The target is a helix-turn-helix domain protein from Treponema: MAEVKENLFAGRVKKLMKENRFSQKELCEICGITEASFSRYMTQGSLPRTNVLANLANALHTTSDYLMGLETHYSYDQLEILLASSKDNLSLNQKKKLVDILMDEYKTAQSQ

We start from this antibody Fv, its heavy and light chains each numbered sequentially: VH: QVQLKESGPGILQPSQTLSLTCSFSGFSLSTSGTRDSWIRQPSGKGLEWLAHIHVDDQKSYNPSLKSRLKISKDTSNNQVFLKITSVDTADTATYYCVQMGMDYWGQGTSVTVSS VL: DIVLTQSPGSLAVSLGQRATISCRASESVTYLLIKYLHWYQQKPGQPPKLLIYRASNRDSGIPDRFSGSGSRTDFTLTINPVEADDVATYYCQQDINNLSTFGAGTKLEIK

Every structure and change in binding here is predicted rather than measured.

Our first candidate has lysine in place of heavy Gly33, tyrosine in place of heavy Arg35 and histidine in place of light Arg54. The glycine grazes target Lys15, Leu16 and Glu19; whenever I omit heavy or light, a numbered residue is the target's. Heavy Arg35 hydrogen-bonds to His61, while light Arg54 bonds to the Asn20 and Arg21 backbone, rests on Phe22 and salt-bridges Glu26. The predicted outcome is a greatly destabilized complex. No reliable pose emerges, but histidine is probably too short and too weakly charged to maintain that network.

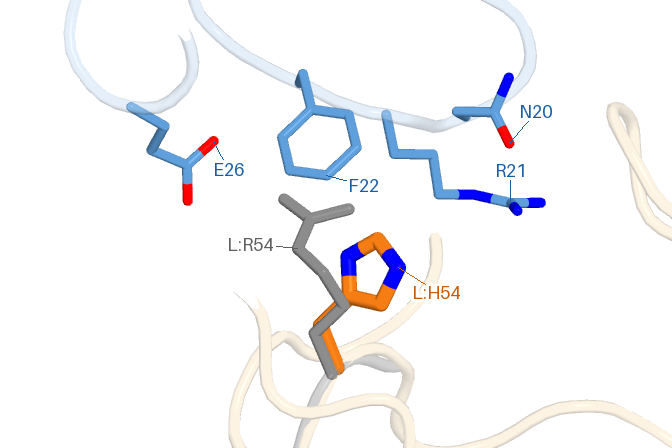
Histidine (new, orange) in place of light Arg54 (old, gray), with target Asn20, Arg21, Phe22 and Glu26 in blue. Throughout, dashed lines are the polar contacts of just the one model drawn; the text goes by what most predictions agree on, which may be fewer bonds.

Next come isoleucine in place of heavy Ser32, phenylalanine in place of heavy His54 and glutamate in place of heavy Asp56. The serine grazes Lys15 and Glu19, the histidine brushes His61, and the aspartate bonds to Thr63 and touches Tyr66. This variant is predicted to gain affinity and becomes the baseline. Phenylalanine lies against His61, and glutamate bonds to Thr62 while contacting Thr63 and Tyr66. Their extra reach may help; isoleucine remains peripheral.

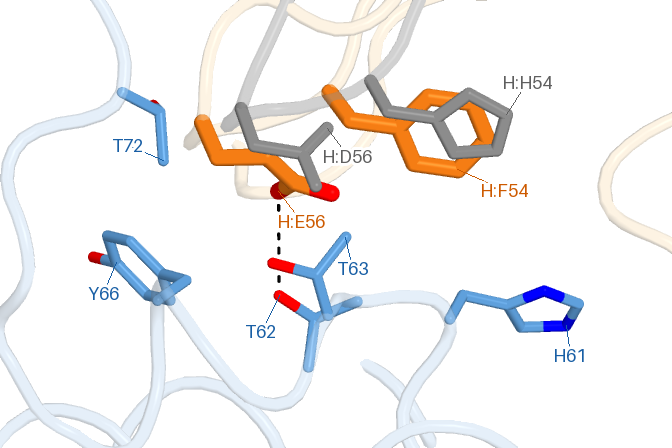
Glutamate in place of heavy Asp56 and phenylalanine in place of heavy His54, with target His61, Thr62, Thr63 and Tyr66.

Now take leucine in place of heavy Phe54, arginine in place of heavy Gly101, tyrosine in place of heavy Met102 and lysine in place of light Asp59. Phenylalanine contacts His61 and methionine Lys18, while the glycine backbone and the aspartate's charge both hold Arg21. The modelled complex seems far more loosely bound, with no dependable pose. Two new positive charges probably repel Arg21.

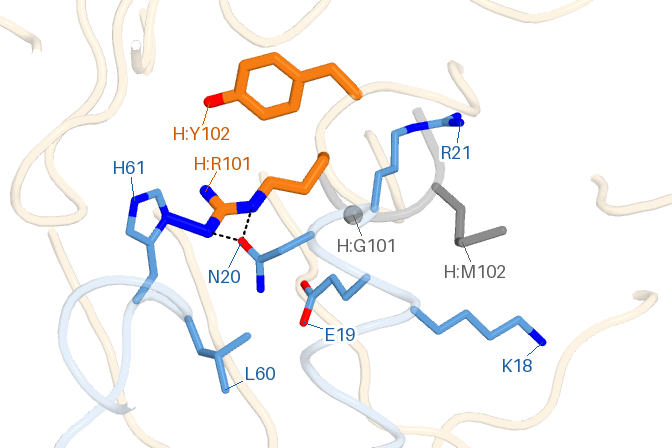
Arginine in place of heavy Gly101 and tyrosine in place of heavy Met102, with target Lys18, Glu19 and Arg21.

Consider lysine in place of heavy Thr34, isoleucine in place of light Tyr31 and serine in place of light Asp95. Threonine bonds to Glu19 through backbone and side chain and touches Lys15 and Leu16; tyrosine contacts Asn58, and aspartate bonds to His61. The prediction is that these greatly weaken binding. Without a trustworthy structure, I can only suspect lost bonds to Glu19 and His61.

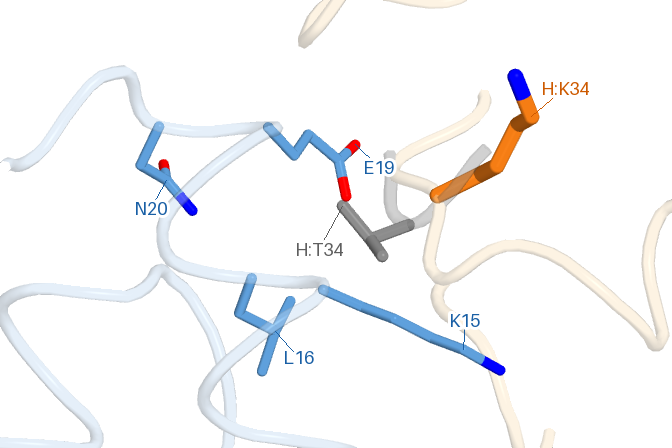
Lysine in place of heavy Thr34, with target Lys15, Leu16 and Glu19.

Here we have leucine in place of heavy Phe54 and valine in place of heavy Met102, whose side chains meet His61 and Lys18 respectively. In the model, the pair seems to hurt binding. Leucine only skims His61, and valine misses Lys18, brushing Glu19 and Arg21. Either may be too small to fill the space.

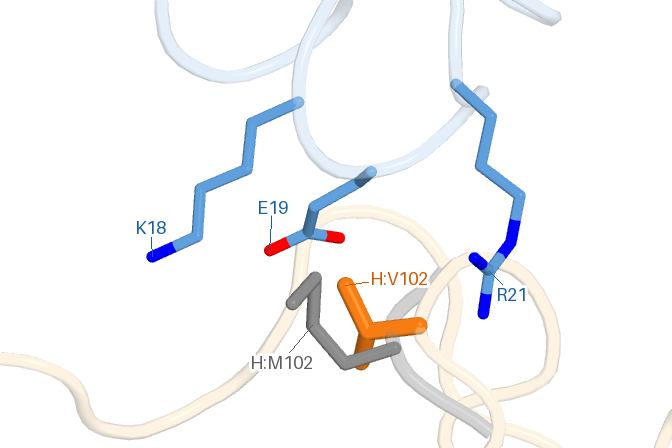
Valine in place of heavy Met102, with target Lys18, Glu19 and Arg21.

Another candidate puts tyrosine in place of both heavy Thr34 and light Leu33, lysine in place of heavy Arg35 and leucine in place of light Ile34. Threonine holds Glu19, arginine touches His61, and both light residues contact Ile30, the isoleucine also meeting Phe22 and Ala59. With these installed, we expect a far inferior binder. The pose is uncertain, though tyrosine could crowd Glu19.

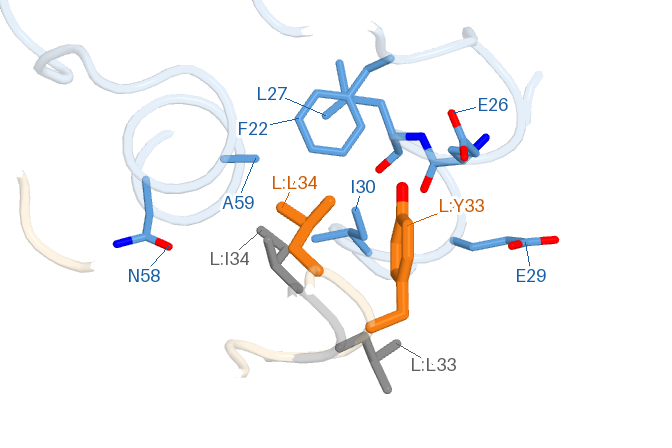
Leucine in place of light Ile34 and tyrosine in place of light Leu33, with target Phe22, Ile30 and Ala59.

We turn to lysine in place of heavy Gln99, serine in place of light Leu32, isoleucine in place of light Leu33 and phenylalanine in place of light Asn57. The originals respectively bond to Glu19, graze Ile30 and Asn55, rest on Ile30 and brush Glu26. The computed outcome is a less stable complex. Isoleucine adds contact with Glu29, but lysine finds no partner, heavy Thr34 loses its backbone bond to Glu19, and heavy Glu56 leaves Thr62 and nears the like-charged Glu71. Those costs probably dominate.

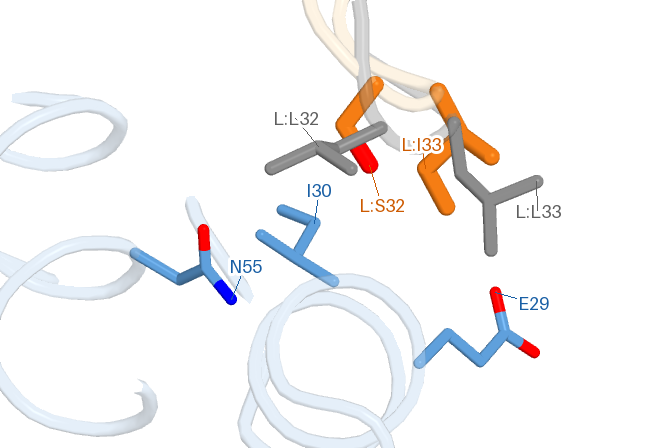
Isoleucine in place of light Leu33 and serine in place of light Leu32, with target Glu29, Ile30 and Asn55.

Now put tyrosine in place of heavy Glu56, heavy Met100 and heavy Asp103, and leucine in place of heavy Asp57. The glutamate engages Thr62, Thr63 and Tyr66, the next two graze Arg21, and heavy Asp57 brushes His73. This variant is predicted to lose much affinity. The tyrosines find Glu71, Glu19 and Arg21, but the pose shifts and contacts with Lys18 and Ile30 are lost. The rings may push the antibody out of position.

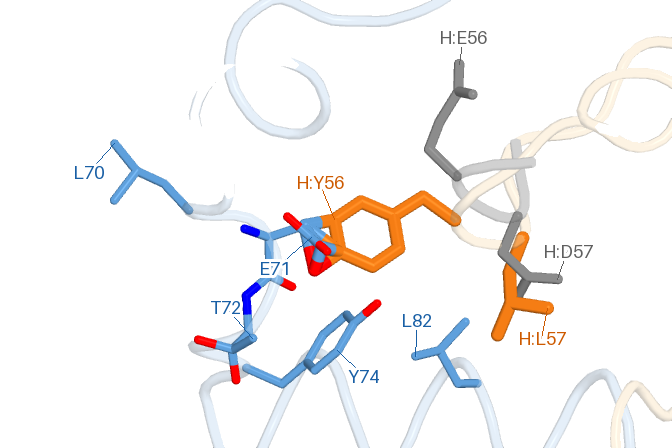
Tyrosine in place of heavy Glu56 and leucine in place of heavy Asp57, with target Leu70, Glu71 and Thr72.

What about serine in place of heavy Thr34, which bonds to Glu19, and arginine in place of heavy Gln58, which skims Thr63? The modelled complex seems more tightly bound, and both replacements join the baseline. Serine retains the Glu19 bonds, while arginine lies along Thr62 and Thr63 and bonds to the His61 backbone. Its reach plausibly helps, although neither replacement is tested alone.

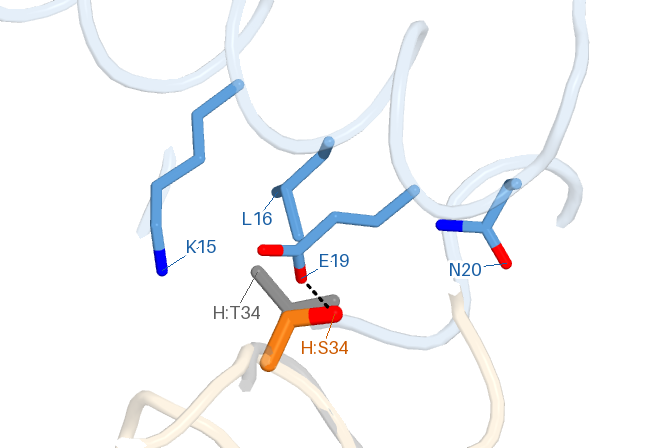
Serine in place of heavy Thr34, with target Lys15, Leu16 and Glu19.

Next are tryptophan in place of heavy Ser34, asparagine in place of heavy Arg35, lysine in place of light Arg54 and glycine in place of light Asp95. Serine holds Glu19, light Arg54 spans Asn20, Arg21, Phe22 and Glu26, and the others bond to His61. My expectation from the model is much weaker binding. Lysine preserves the backbone bonds but not the Glu26 salt bridge. Asparagine bonds to Glu19, while tryptophan and glycine forfeit their predecessors' bonds. The damage is probably cumulative.

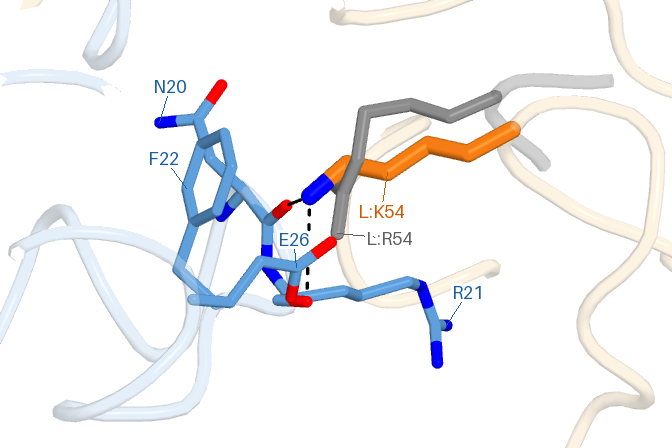
Lysine in place of light Arg54, with target Asn20, Arg21, Phe22 and Glu26.

Take proline in place of heavy Gly33, which grazes Lys15 and Glu19, and glycine in place of light Tyr53, a framework residue lying against Arg21. By computation, this seems to hurt binding badly. Proline meets Lys15 and Leu16, but heavy Ser34 stops bonding to Glu19, and the new glycine offers Arg21 nothing. Both a stiffened loop and the missing ring could contribute.

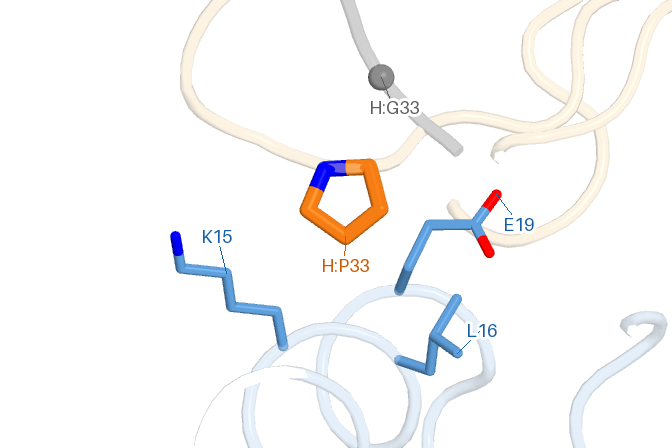
Proline in place of heavy Gly33, with target Lys15, Leu16 and Glu19.

This candidate has glutamate in place of heavy Gly33, leucine in place of heavy Val55, tryptophan in place of heavy Asp103 and threonine in place of light Ile34. Glycine skims Lys15 and Glu19, valine touches Tyr66, aspartate grazes Arg21, and isoleucine covers Phe22, Ile30 and Ala59. With these installed, the binder is predicted to be far inferior. Glutamate salt-bridges Lys15, leucine keeps Tyr66 and tryptophan meets Arg21. However, the smaller, polar threonine scarcely reaches the hydrophobic patch, and heavy Ser34 and heavy Gly101 lose hydrogen bonds, which likely costs more.

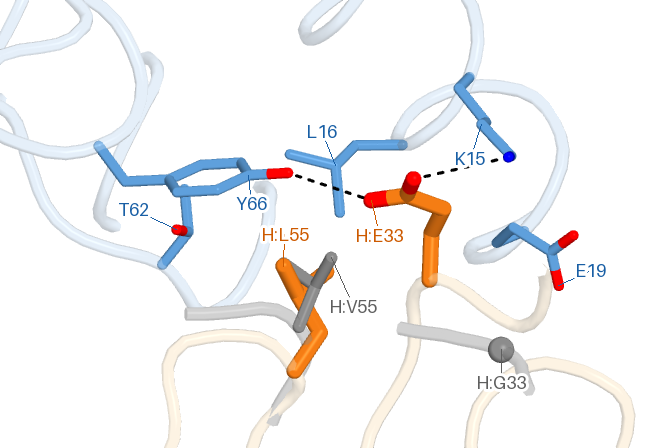
Glutamate in place of heavy Gly33 and leucine in place of heavy Val55, with target Lys15, Leu16 and Tyr66.

Now come alanine in place of light Leu33, threonine in place of light Ile34, arginine in place of light Tyr36 and phenylalanine in place of light Tyr53. The first two originals cover the Ile30 patch, the third bonds to Asn58 and touches His61, and the fourth supports Arg21. The predicted outcome is a destabilized complex. Phenylalanine keeps Arg21, and arginine bonds to Asn58 but leaves His61. Alanine and threonine largely uncover the hydrophobic patch, a plausible cause.

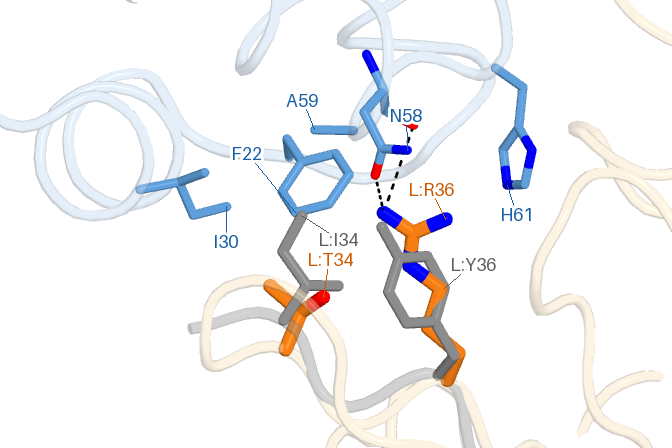
Threonine in place of light Ile34 and arginine in place of light Tyr36, with target Phe22, Ile30, Asn58 and His61.

Consider lysine in place of heavy Gly33, alanine in place of heavy Val55, leucine in place of heavy Arg58 and asparagine in place of light Leu32. Glycine grazes Lys15 and Glu19, valine touches Tyr66, arginine bonds to the His61 backbone, and light Leu32 brushes Ile30, Asn55 and Asn58. The variant is expected to lose affinity sharply. Lysine meets Tyr66 as alanine leaves it, and leucine retains Thr62 and Thr63 but cannot bond to His61. Heavy Ser34 also loses its Glu19 bonds, so packing apparently fails to compensate.

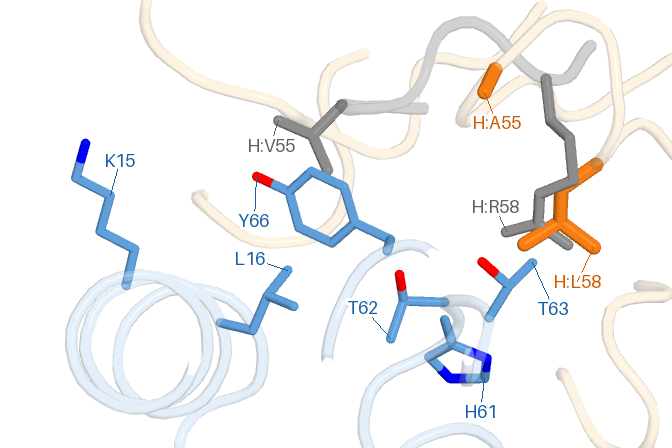
Leucine in place of heavy Arg58 and alanine in place of heavy Val55, with target His61, Thr62, Thr63 and Tyr66.

We move to histidine in place of heavy Glu56, valine in place of light Leu32 and glutamine in place of light Tyr53. Glutamate contacts Thr63 and Tyr66, leucine skims Ile30, Asn55 and Asn58, and tyrosine supports Arg21. The prediction is that binding weakens greatly. Histidine retains only Tyr66, valine stays peripheral and glutamine hardly reaches Arg21. Losing the ring may matter, as may bonds lost elsewhere to Glu19 and His61.

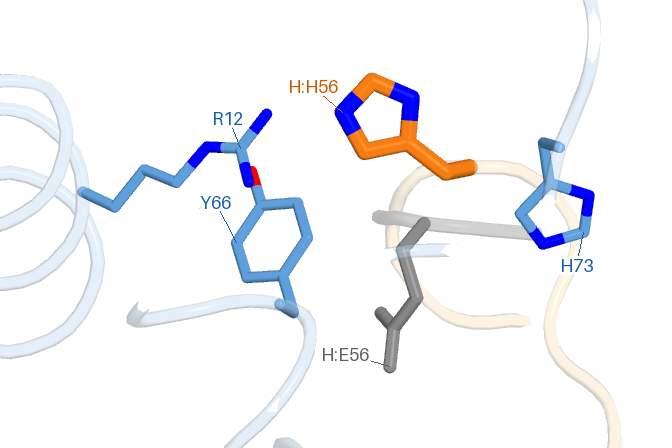
Histidine in place of heavy Glu56, with target Arg12, Tyr66 and His73.

Here are asparagine in place of heavy Gly33, glycine in place of heavy Val55 and valine in place of heavy Gly101. The originals respectively graze Lys15 and Glu19, touch Tyr66 and offer Arg21 a backbone bond. The computed complex seems far more loosely bound. No reliable pose explains why, but these loops may need their native glycines' small size or flexibility.

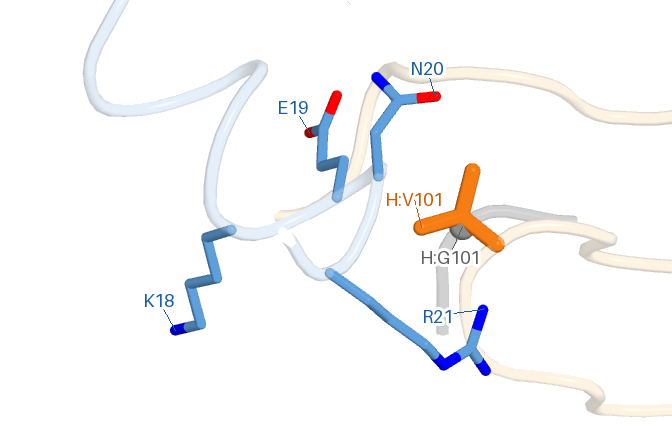
Valine in place of heavy Gly101, with target Lys18, Glu19, Asn20 and Arg21.

Suppose we have tryptophan in place of heavy Gly33, leucine in place of heavy Phe54 and glutamine in place of light Asn98. Glycine borders Lys15 and Glu19, while phenylalanine rests on His61 and asparagine bonds to it. In the model, this seems to hurt binding severely. Tryptophan finds no stable contact, the others merely brush His61, and heavy Arg58 loses its bond there. A loosened hold on His61 is a likely reason.

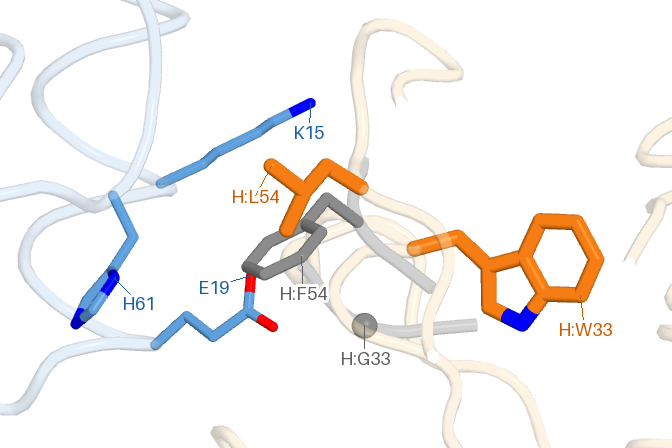
Tryptophan in place of heavy Gly33 and leucine in place of heavy Phe54, with target Lys15, Glu19 and His61.

Now take glutamine in place of heavy Asp36, leucine in place of heavy Met102, lysine in place of light Tyr31 and phenylalanine in place of light Tyr36. Aspartate has no lasting target contact, and methionine touches Lys18 and Glu19. Light Tyr31 rests on Asn58, while light Tyr36 bonds to it and touches His61. With these installed, we expect a superior binder, and it becomes the baseline. Lysine adds a backbone bond to Asn58, phenylalanine lies against Asn58 and His61, leucine keeps Glu19, and glutamine stays off the target. The backbones of heavy Thr31 and heavy Gly33 now bond to Lys15 and Glu19. The loops may settle better, though no single replacement can take the credit.

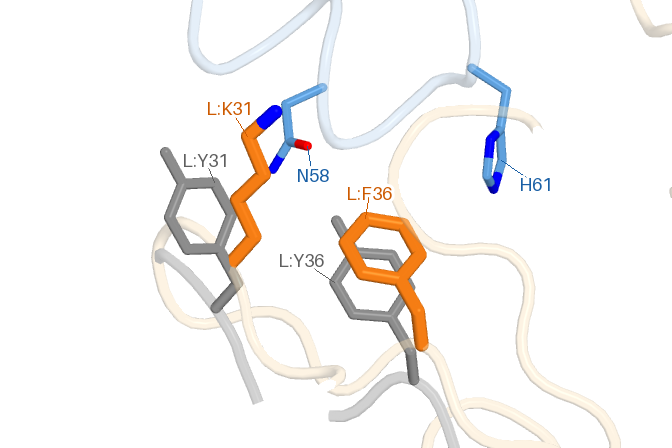
Phenylalanine in place of light Tyr36 and lysine in place of light Tyr31, with target Asn58 and His61.

That candidate is our best overall, confidently modelled and predicted to bind far better than the start: VH: QVQLKESGPGILQPSQTLSLTCSFSGFSLSTIGSRQSWIRQPSGKGLEWLAHIFVEDRKSYNPSLKSRLKISKDTSNNQVFLKITSVDTADTATYYCVQMGLDYWGQGTSVTVSS VL: DIVLTQSPGSLAVSLGQRATISCRASESVTKLLIKFLHWYQQKPGQPPKLLIYRASNRDSGIPDRFSGSGSRTDFTLTINPVEADDVATYYCQQDINNLSTFGAGTKLEIK

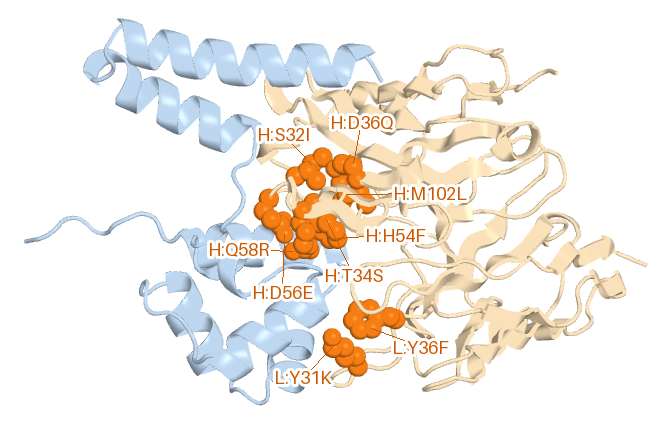
The whole final complex, with the target pale blue, the binder pale orange and side chains that differ from the start as orange spheres.

So what does this target want? Remembering that replacements always come in groups, we see the predictions favor a small hydroxyl side chain at heavy 34 for Glu19, and glycines at heavy 33 and 101 whose backbones bond to Glu19 and Arg21. They favor a ring at light 53 and an acid at light 59 for Arg21, with light Arg54 reaching Glu26. Around Asn58 and His61, they favor light Lys31 and light Phe36, heavy Arg35, and the hydrogen bonds of light Asp95 and light Asn98. Nonpolar side chains suit light 34 against Ile30 and Ala59, heavy 55 against Tyr66 and heavy 102 along Glu19. Heavy Phe54, heavy Glu56 and heavy Arg58 accompany predicted gains, though they are not among the final model's main contacts.

The predictions disfavor bulk at heavy 33, 34 or 101, positive charge beside Arg21, and small or polar residues on the Ile30 patch. Above all, they favor new contacts that leave the existing hold on Glu19, Arg21 and His61 intact.